# Reading a nanobody interface on a Xanthocytophaga protein

The starting design is a 125-residue nanobody modelled against two helices and a strand of its target, a glyoxalase/bleomycin resistance/extradiol dioxygenase family protein from Xanthocytophaga (possibly one domain of it).

Starting design: EVQLQASGGGFVQPGGSLRLSCAASGYTFGPFAMGWFRQAPGKEREFVSAISPASSDRTYYADSVKGRFTISRDNSKNTVYLQMNSLRAEDTATYYCAPAFLRGNTFDVFDASYWGQGTQVTVSS

Target: MEFRTIVIRSSNISVVAEFYSKLGLIFEYHQHGNGAFHYACTLKNITFEIYPLLKSQTTADTSTRLGIAIENFDTVLTAFSPEQILKAPHQTEWGEVAIVQDPDGRKIEIYRT

Folding the sequences together gives this model.
């Protein structure tokens, strides 16, 4: 069993995609058939996608967390503003981690590989 | 607020060379895919070249500049370069750098502005 796709939704997909580009991701802006335009990137076998809100949504879900391990930890963290860094690098039982907040308010855990 | 500063433009004869630099104050752009874009008066902004984040060695060029321009980056200096050789009159434009994303067979910029003033390249005939 493995994850294949992760979708998050936002009221401003360009701003959110730019935020996640700070992790070294290269997004493509496209659509599938007649679906909504969105940003997508592929990491090995995982597709990470940023879609507009559903018609039933007025705000993005902020309770979902993403944990992402990266090789260039120190360099990546310098791309975030102080306001975006909720918790500076610190040790946990899962390794060294920093916590950043995306433009929709989600907490994102960045792990040193 | 982060702004990217493009520099190194100037006046040059056809067939000449220039080297542009792109640097940021404050925050690093080393993790981003970075692109060079240009805009001539009365024309739409167009893609020139892009380079992947430091974790891969991918470079991309518009057909109009392929073989003449070379993009590179020095992450220790937080700087992206564009070496422009064999310059032509149609290369005259203001040149900008920004974080970039893929759109079809080319690159585009996010809605957030990192552009700064850009740097003018003028190829006089």
């Amino acid at each position: 069993m493995e994850f294949r796709t992760i979708v998050i939704r936002s009221s401003n997909i360009s701003v959110v995609a730019e935020f996640y580009s700070k992790l070294g991701l290269i997004f493509e802006y496209h659509q599938h058939g007649n679906g909504a335009f969105h940003y997508a990137c592929t990491l090995k076998n995982i597709t990470f996608e940023i879609y507009p809100l559903l018609k039933s949504q007025t705000t993005a879900d902020t309770s979902t967390r993403l944990g992402i391990a990266i090789e260039n930890f120190d360099t990546v963290l310098t791309a975030f503003s102080p306001e975006q860094i909720l918790k500076a690098p610190h040790q946990t039982e899962w390794g060294e981690v920093a916590i950043v907040q995306d433009p929709d308010g989600r907490k994102i855990e960045i792990y040193r590989t | 607020e982060v702004q990217l500063q493009a520099s190194g433009g100037g006046f040059v004869q056809p067939g000449g060379s220039l080297r542009l630099s792109c640097a940021a104050s404050g925050y690093t752009f080393g993790p981003f895919a970075m692109g060079w874009f240009r805009q001539a008066p009365g024309k739409e902004r167009e893609f020139v070249s892009a380079i992947s984040p430091a974790s891969s060695d991918r470079t991309y060029y518009a057909d109009s500049v392929k073989g003449r321009f070379t993009i590179s980056r020095d992450n220790s200096k937080n700087t992206v370069y564009l070496q422009m050789n064999s310059l032509r009159a149609e290369d005259t434009a203001t040149y900008y750098c920004a974080p970039a994303f893929l759109r079809g067979n080319t690159f585009d910029v996010f809605d957030a502005s990192y552009w700064g003033q850009g740097t003018q390249v003028t190829v006089s005939s």

Numbering runs sequentially along each chain, without an antibody scheme. The binder's CDR1 loop rests on the target helices around K22 and A79, and CDR2 meets target G24 and I26. CDR3 pairs with the target strand at F27 and Y29 and covers the helix around E18. All structures and binding outcomes here are computed, not measured.

## CDR1 and CDR3 along the helices and strand

Binder F32 lies against target S21 and K22, while A112 grazes target E18. Do F32Y and A112R make the binder stick better?

Yes, predicted binding improves, and this mutant becomes the working design. Y32 keeps both contacts and hydrogen-bonds to target E18, while R112 finds no steady partner. The new hydroxyl may help, but the mutations are not tested separately.

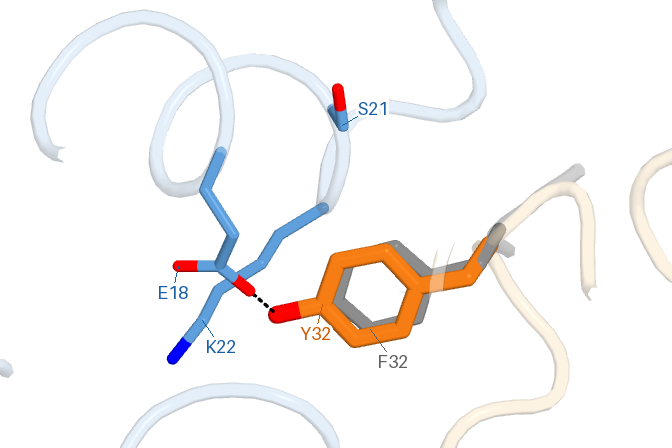
F32Y beside target E18, S21 and K22, with the old side chain gray, the new one orange and target residues blue. Throughout, dashed lines are the polar contacts of just the one model drawn; the discussion ignores those that don't recur across predictions.

Binder L102 touches target I26 and E28 and forms backbone hydrogen bonds with F27 and Y29; R103 leans on target Y29. Is L102I with R103M beneficial, detrimental or neutral?

Strongly detrimental in the prediction, so the pair is dropped. No reliable pose emerges. Branching near the backbone or losing arginine's charge could be responsible.

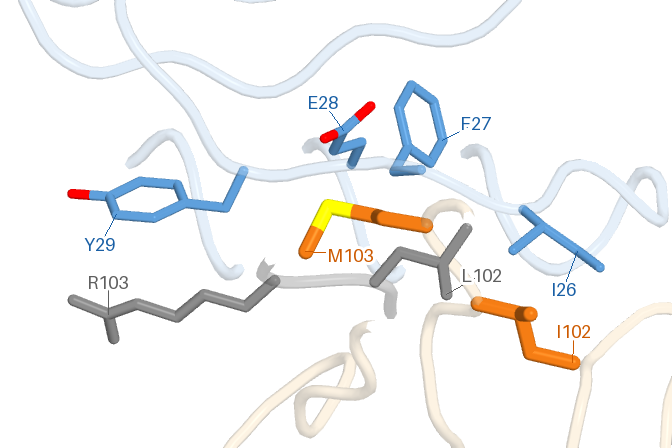
L102I and R103M, overlaid on the earlier pose beside target I26 through Y29.

Binder F110 nestles among target A17, E18, S21 and Y39, and Y114 hydrogen-bonds to target E18. With F110S and Y114K, does the binder become less sticky?

Yes, it is predicted to be far less sticky, and neither mutation stays. The mutant cannot be placed confidently, perhaps because removing both rings takes away too much packing against the helix.

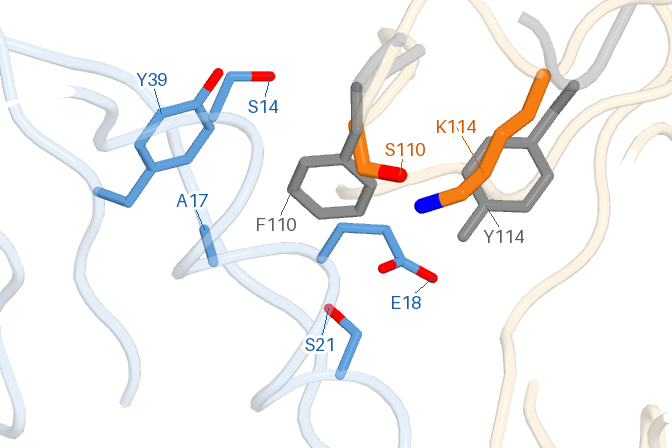
F110S and Y114K, overlaid on the earlier pose near target A17, E18, S21 and Y39.

Binder Y27 rests on target A79, and L102 on target I26 and E28. Do Y27E and L102Y improve complementarity?

No, modelled binding worsens, and the working design stands. E27 gains a salt bridge to target K22 and a hydrogen bond to the S81 backbone, while Y102 keeps the strand pairing and adds packing against target F27. These apparent gains do not explain the loss.

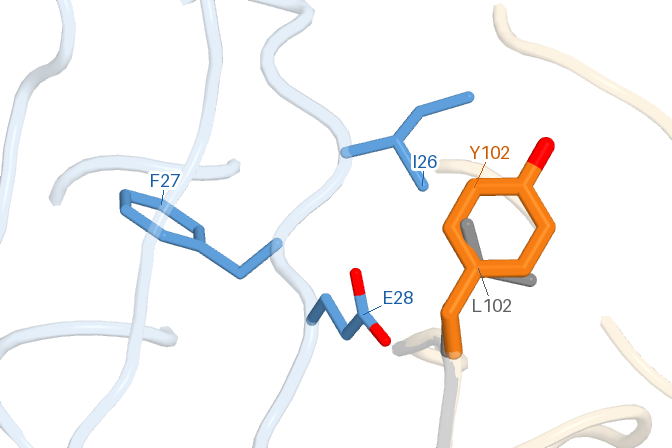
L102Y beside target I26, F27 and E28.

Binder P53 sits against target G24 and I26, near where L102 pairs with the strand. Is P53T with L102M a good or bad idea?

Neither, really: predicted binding holds about steady, and the pair is not adopted. The pose changes, with T53 only brushing target I26 and M102 touching target E28 and Y29 without the backbone bonds. That shift makes it hard to judge either mutation in the original arrangement.

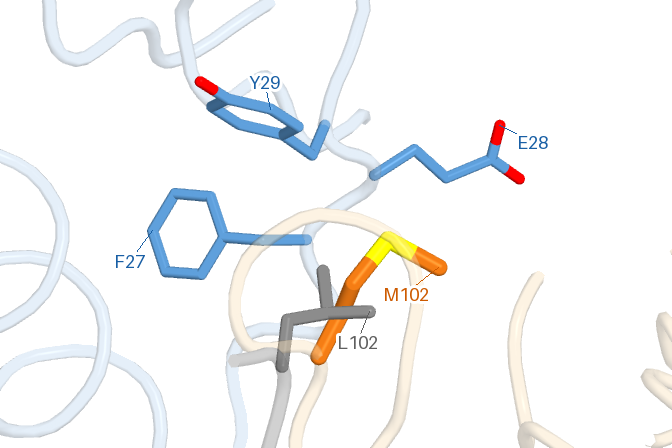
L102M near target F27, E28 and Y29, with the old binder overlaid on the new pose.

Binder L102 and R103 lie along the target from I26 to Y29. Do L102H and R103N represent an improvement?

No, they bring a large predicted regression and are discarded. No dependable complex forms in the model. These polar replacements may cover the strand less well than leucine and arginine's long stem.

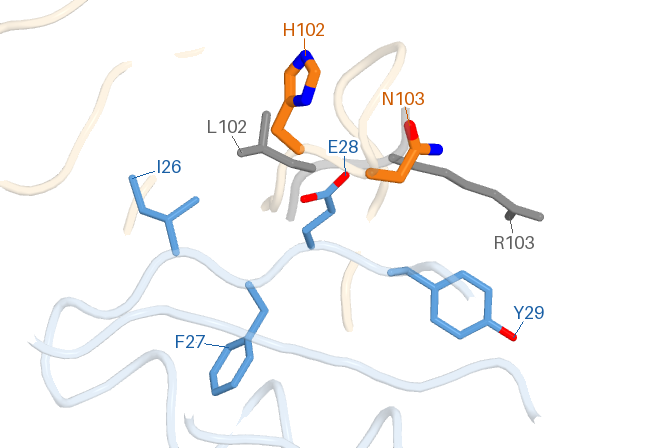
L102H and R103N, overlaid on the earlier pose beside target I26 through Y29.

Binder F101 contacts the target aromatics F27, Y29 and Y39. Does F101L make the binder stick better?

No, predicted binding is far worse, so F101 stays. This mutation alone leaves the pose uncertain. Leucine is also hydrophobic, which suggests that the site needs the size or flat face of a ring.

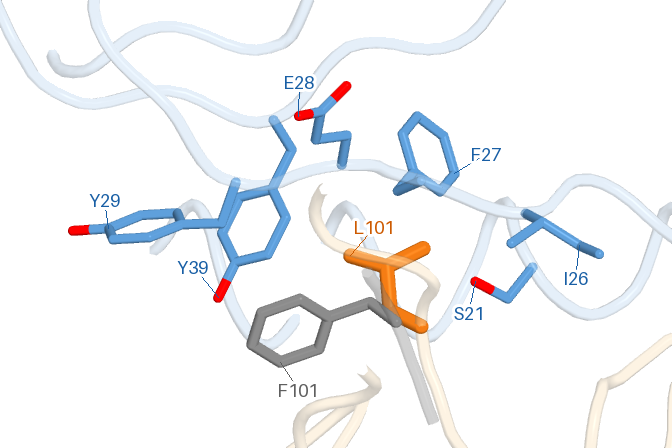
F101L, overlaid on the earlier pose near target F27, Y29 and Y39.

## The target's G24 loop and neighboring surfaces

Binder P31 lies against target K22, T75 and A79. Which label fits P31D: beneficial, detrimental or neutral?

Beneficial, by prediction, and D31 joins the working design. It makes backbone hydrogen bonds with target K22 and G24 and also bonds to N72, although binder T28 loses its packing on target T78. Proline lacks a backbone NH, so the gain plausibly reflects a freed backbone together with a short polar side chain.

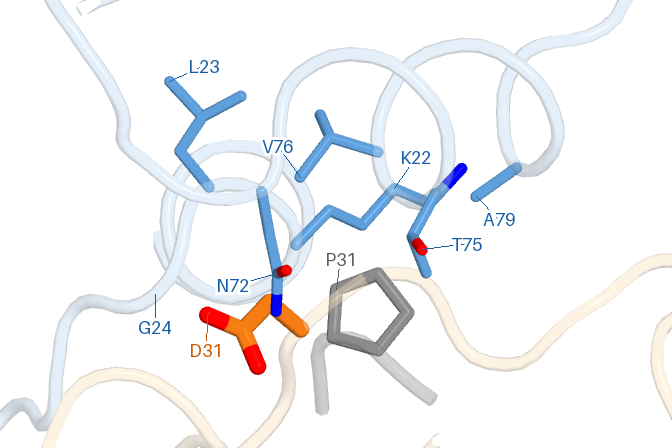
P31D among target K22, G24, N72, T75 and A79.

Binder P53 touches target G24 and I26, while F110 covers target A17, E18, S21 and Y39. Do P53G and F110D make the binder less sticky?

Yes, much less in the model, and both are rejected. No convincing pose is found. Aspartate would put negative charge near target E18, and glycine may loosen CDR2; either could contribute.

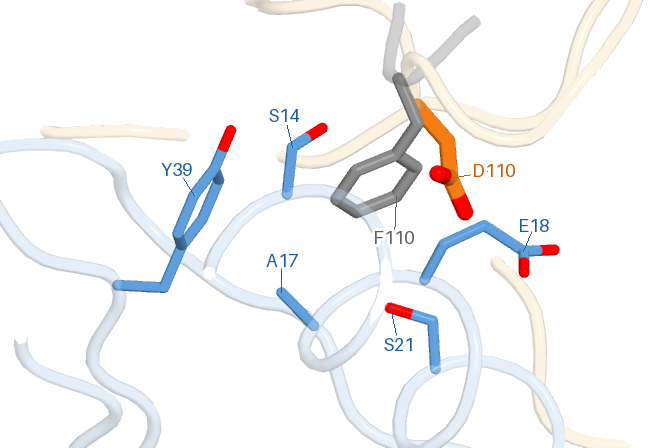
F110D, overlaid on the earlier pose near target A17, E18, S21 and Y39.

Binder F101 meets the target's aromatic cluster, and L102 touches target I26 and E28. Do F101H and L102R improve the fit?

No, computed binding worsens sharply, and the working design is unchanged. The mutant has no reliable placement. Given the F101L result, the smaller, more polar histidine is a reasonable suspect.

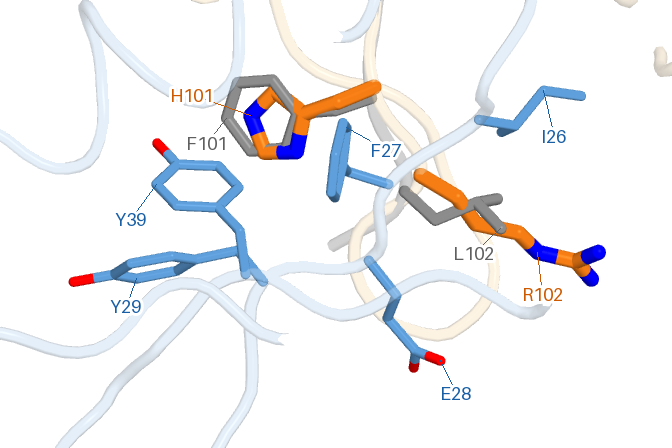
F101H and L102R, overlaid on the earlier pose beside target I26 through Y29 and Y39.

Binder Y27 now only grazes target T78 and S81, while L102 still pairs with the strand. Is Y27R with L102R a good or bad idea?

A good idea: predicted affinity rises, and both mutations are carried forward. R27 lightly touches target T78 through S81. R102 preserves the backbone bonds and the packing on target I26 and E28. Its charge may suit E28, though no salt bridge appears and neither mutation can take sole credit. The result also points toward F101H as the previous mutant's problem.

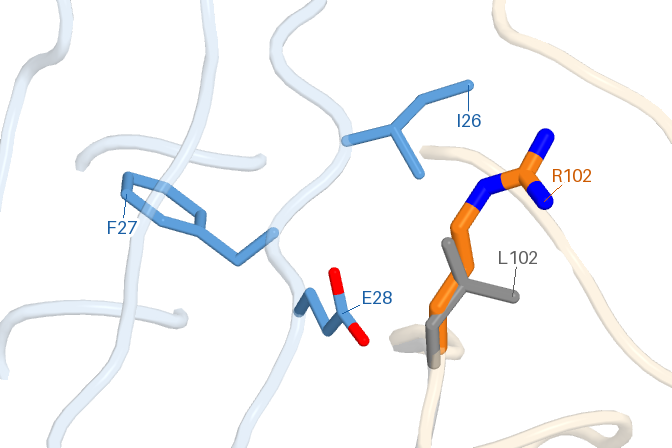
L102R beside target I26, F27 and E28.

Binder P53 rests on target G24, and R112 has no lasting contact. Are P53S and R112I an improvement?

No, they are a large predicted regression and are left behind. S53 still touches target G24, and I112 remains unengaged. Elsewhere, binder D31 loses its backbone bond to target G24, while R27 settles against target S81. Altered loop shape might matter, but these small differences hardly explain the drop.

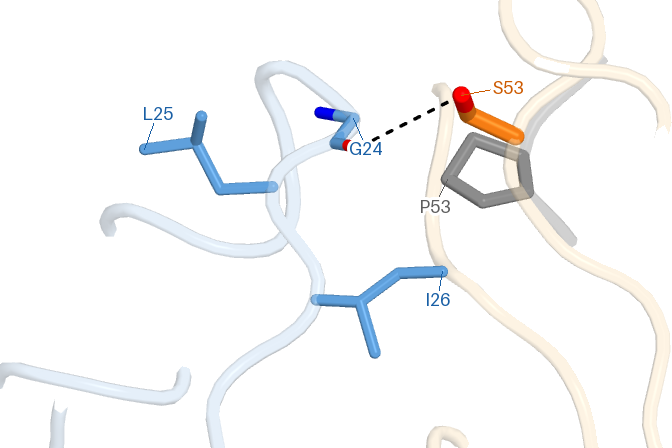
P53S beside target G24, L25 and I26.

## The patch around target Y39

With R102 now beside it, binder F101 still contacts target F27, Y29 and Y39. Does F101L make this version stick better?

No, expected binding is far worse, and F101 is retained. The pose is again unresolved, supporting a need for the phenyl ring with either neighbor.

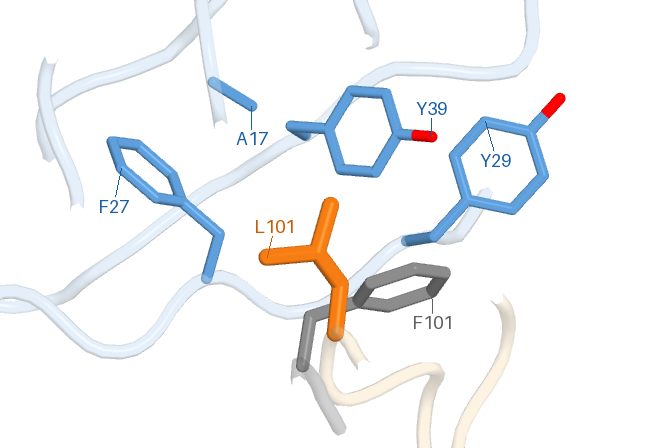
F101L near target A17, F27, Y29 and Y39.

Binder A54 skims target N72, and F110 lies between the target's E18 helix and Y39. Is A54T with F110R beneficial, detrimental or neutral?

Strongly detrimental in the model, so neither is kept. No trustworthy pose results. Every mutant lacking F110 fares badly, suggesting that this patch prefers a hydrophobic ring, although each carries a second mutation.

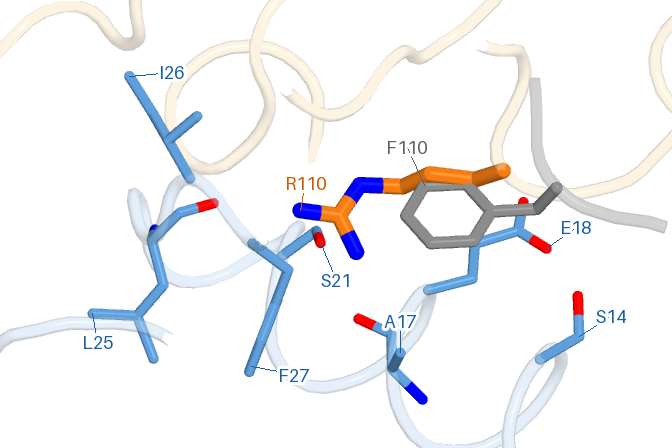
F110R, overlaid on the earlier pose near target A17, E18 and S21.

## CDR1 between the helices

Binder D31 hydrogen-bonds to target K22, G24 and N72. Does D31E make the binder less sticky?

Yes, predicted binding weakens, so D31 remains. E31 keeps a bond to target N72 and touches T75 and V76, but loses the backbone bonds. Binder R27 also comes close to the like-charged target K22. Since the mutation preserves charge, the extra length probably displaces the loop.

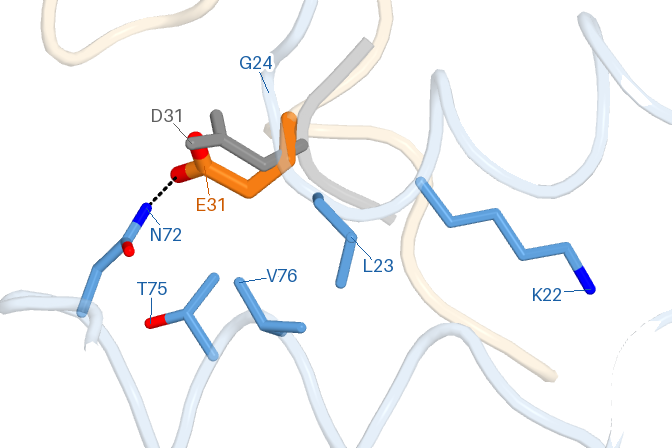
D31E among target K22, G24, N72, T75 and V76.

Binder F29 brushes target K22 and A79, while Y32 lies on target E18, S21 and K22. Do F29V and Y32W represent an improvement?

No, the prediction is a severe regression, and both are dropped. The binder cannot be positioned with confidence. Tryptophan may crowd the helix, or valine may support CDR1 poorly.

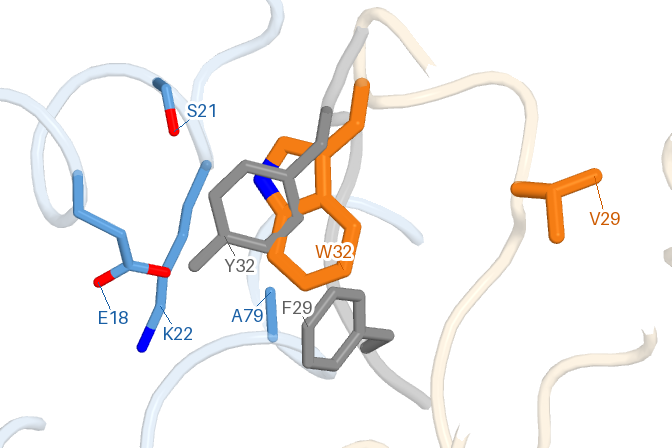
F29V and Y32W near target E18, S21, K22 and A79.

## The whole interface

The best design carries Y27R, P31D, F32Y, L102R and A112R. Its predicted binding is far better than that of the starting design, and its modelled interface is moderately confident.

Final design: EVQLQASGGGFVQPGGSLRLSCAASGRTFGDYAMGWFRQAPGKEREFVSAISPASSDRTYYADSVKGRFTISRDNSKNTVYLQMNSLRAEDTATYYCAPAFRRGNTFDVFDRSYWGQGTQVTVSS

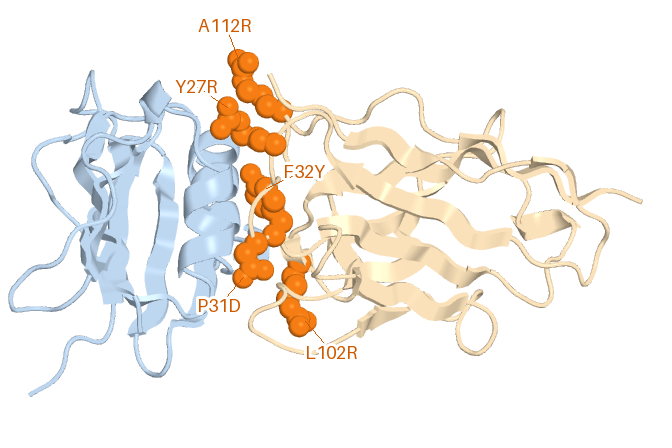
The final complex, with the target pale blue, the binder pale orange and side chains that differ from the start as orange spheres.

In CDR3, the predictions favor phenylalanine at binder position 101, against target F27, Y29 and Y39, and at 110, against the helix and Y39. The evidence is most direct for 101. At 102 they favor backbone pairing with the target strand and a side chain such as arginine lying over I26 and E28, with binder R103 kept against target Y29.

In CDR1, they favor a short aspartate at 31, bonded to the target's K22 and G24 backbone and to N72. Tyrosine at 32 suits the helix, although its early hydrogen bond to target E18 does not persist. In CDR2, no mutant replacing P53 improves on proline against target G24. Binder R27 and R112 make little or no contact, and their individual value is unknown.

The predictions argue against shrinking F101, putting polar or charged residues at 110, lengthening D31, or replacing 102 and 103 together. They also caution against choosing a mutant merely because it adds contacts.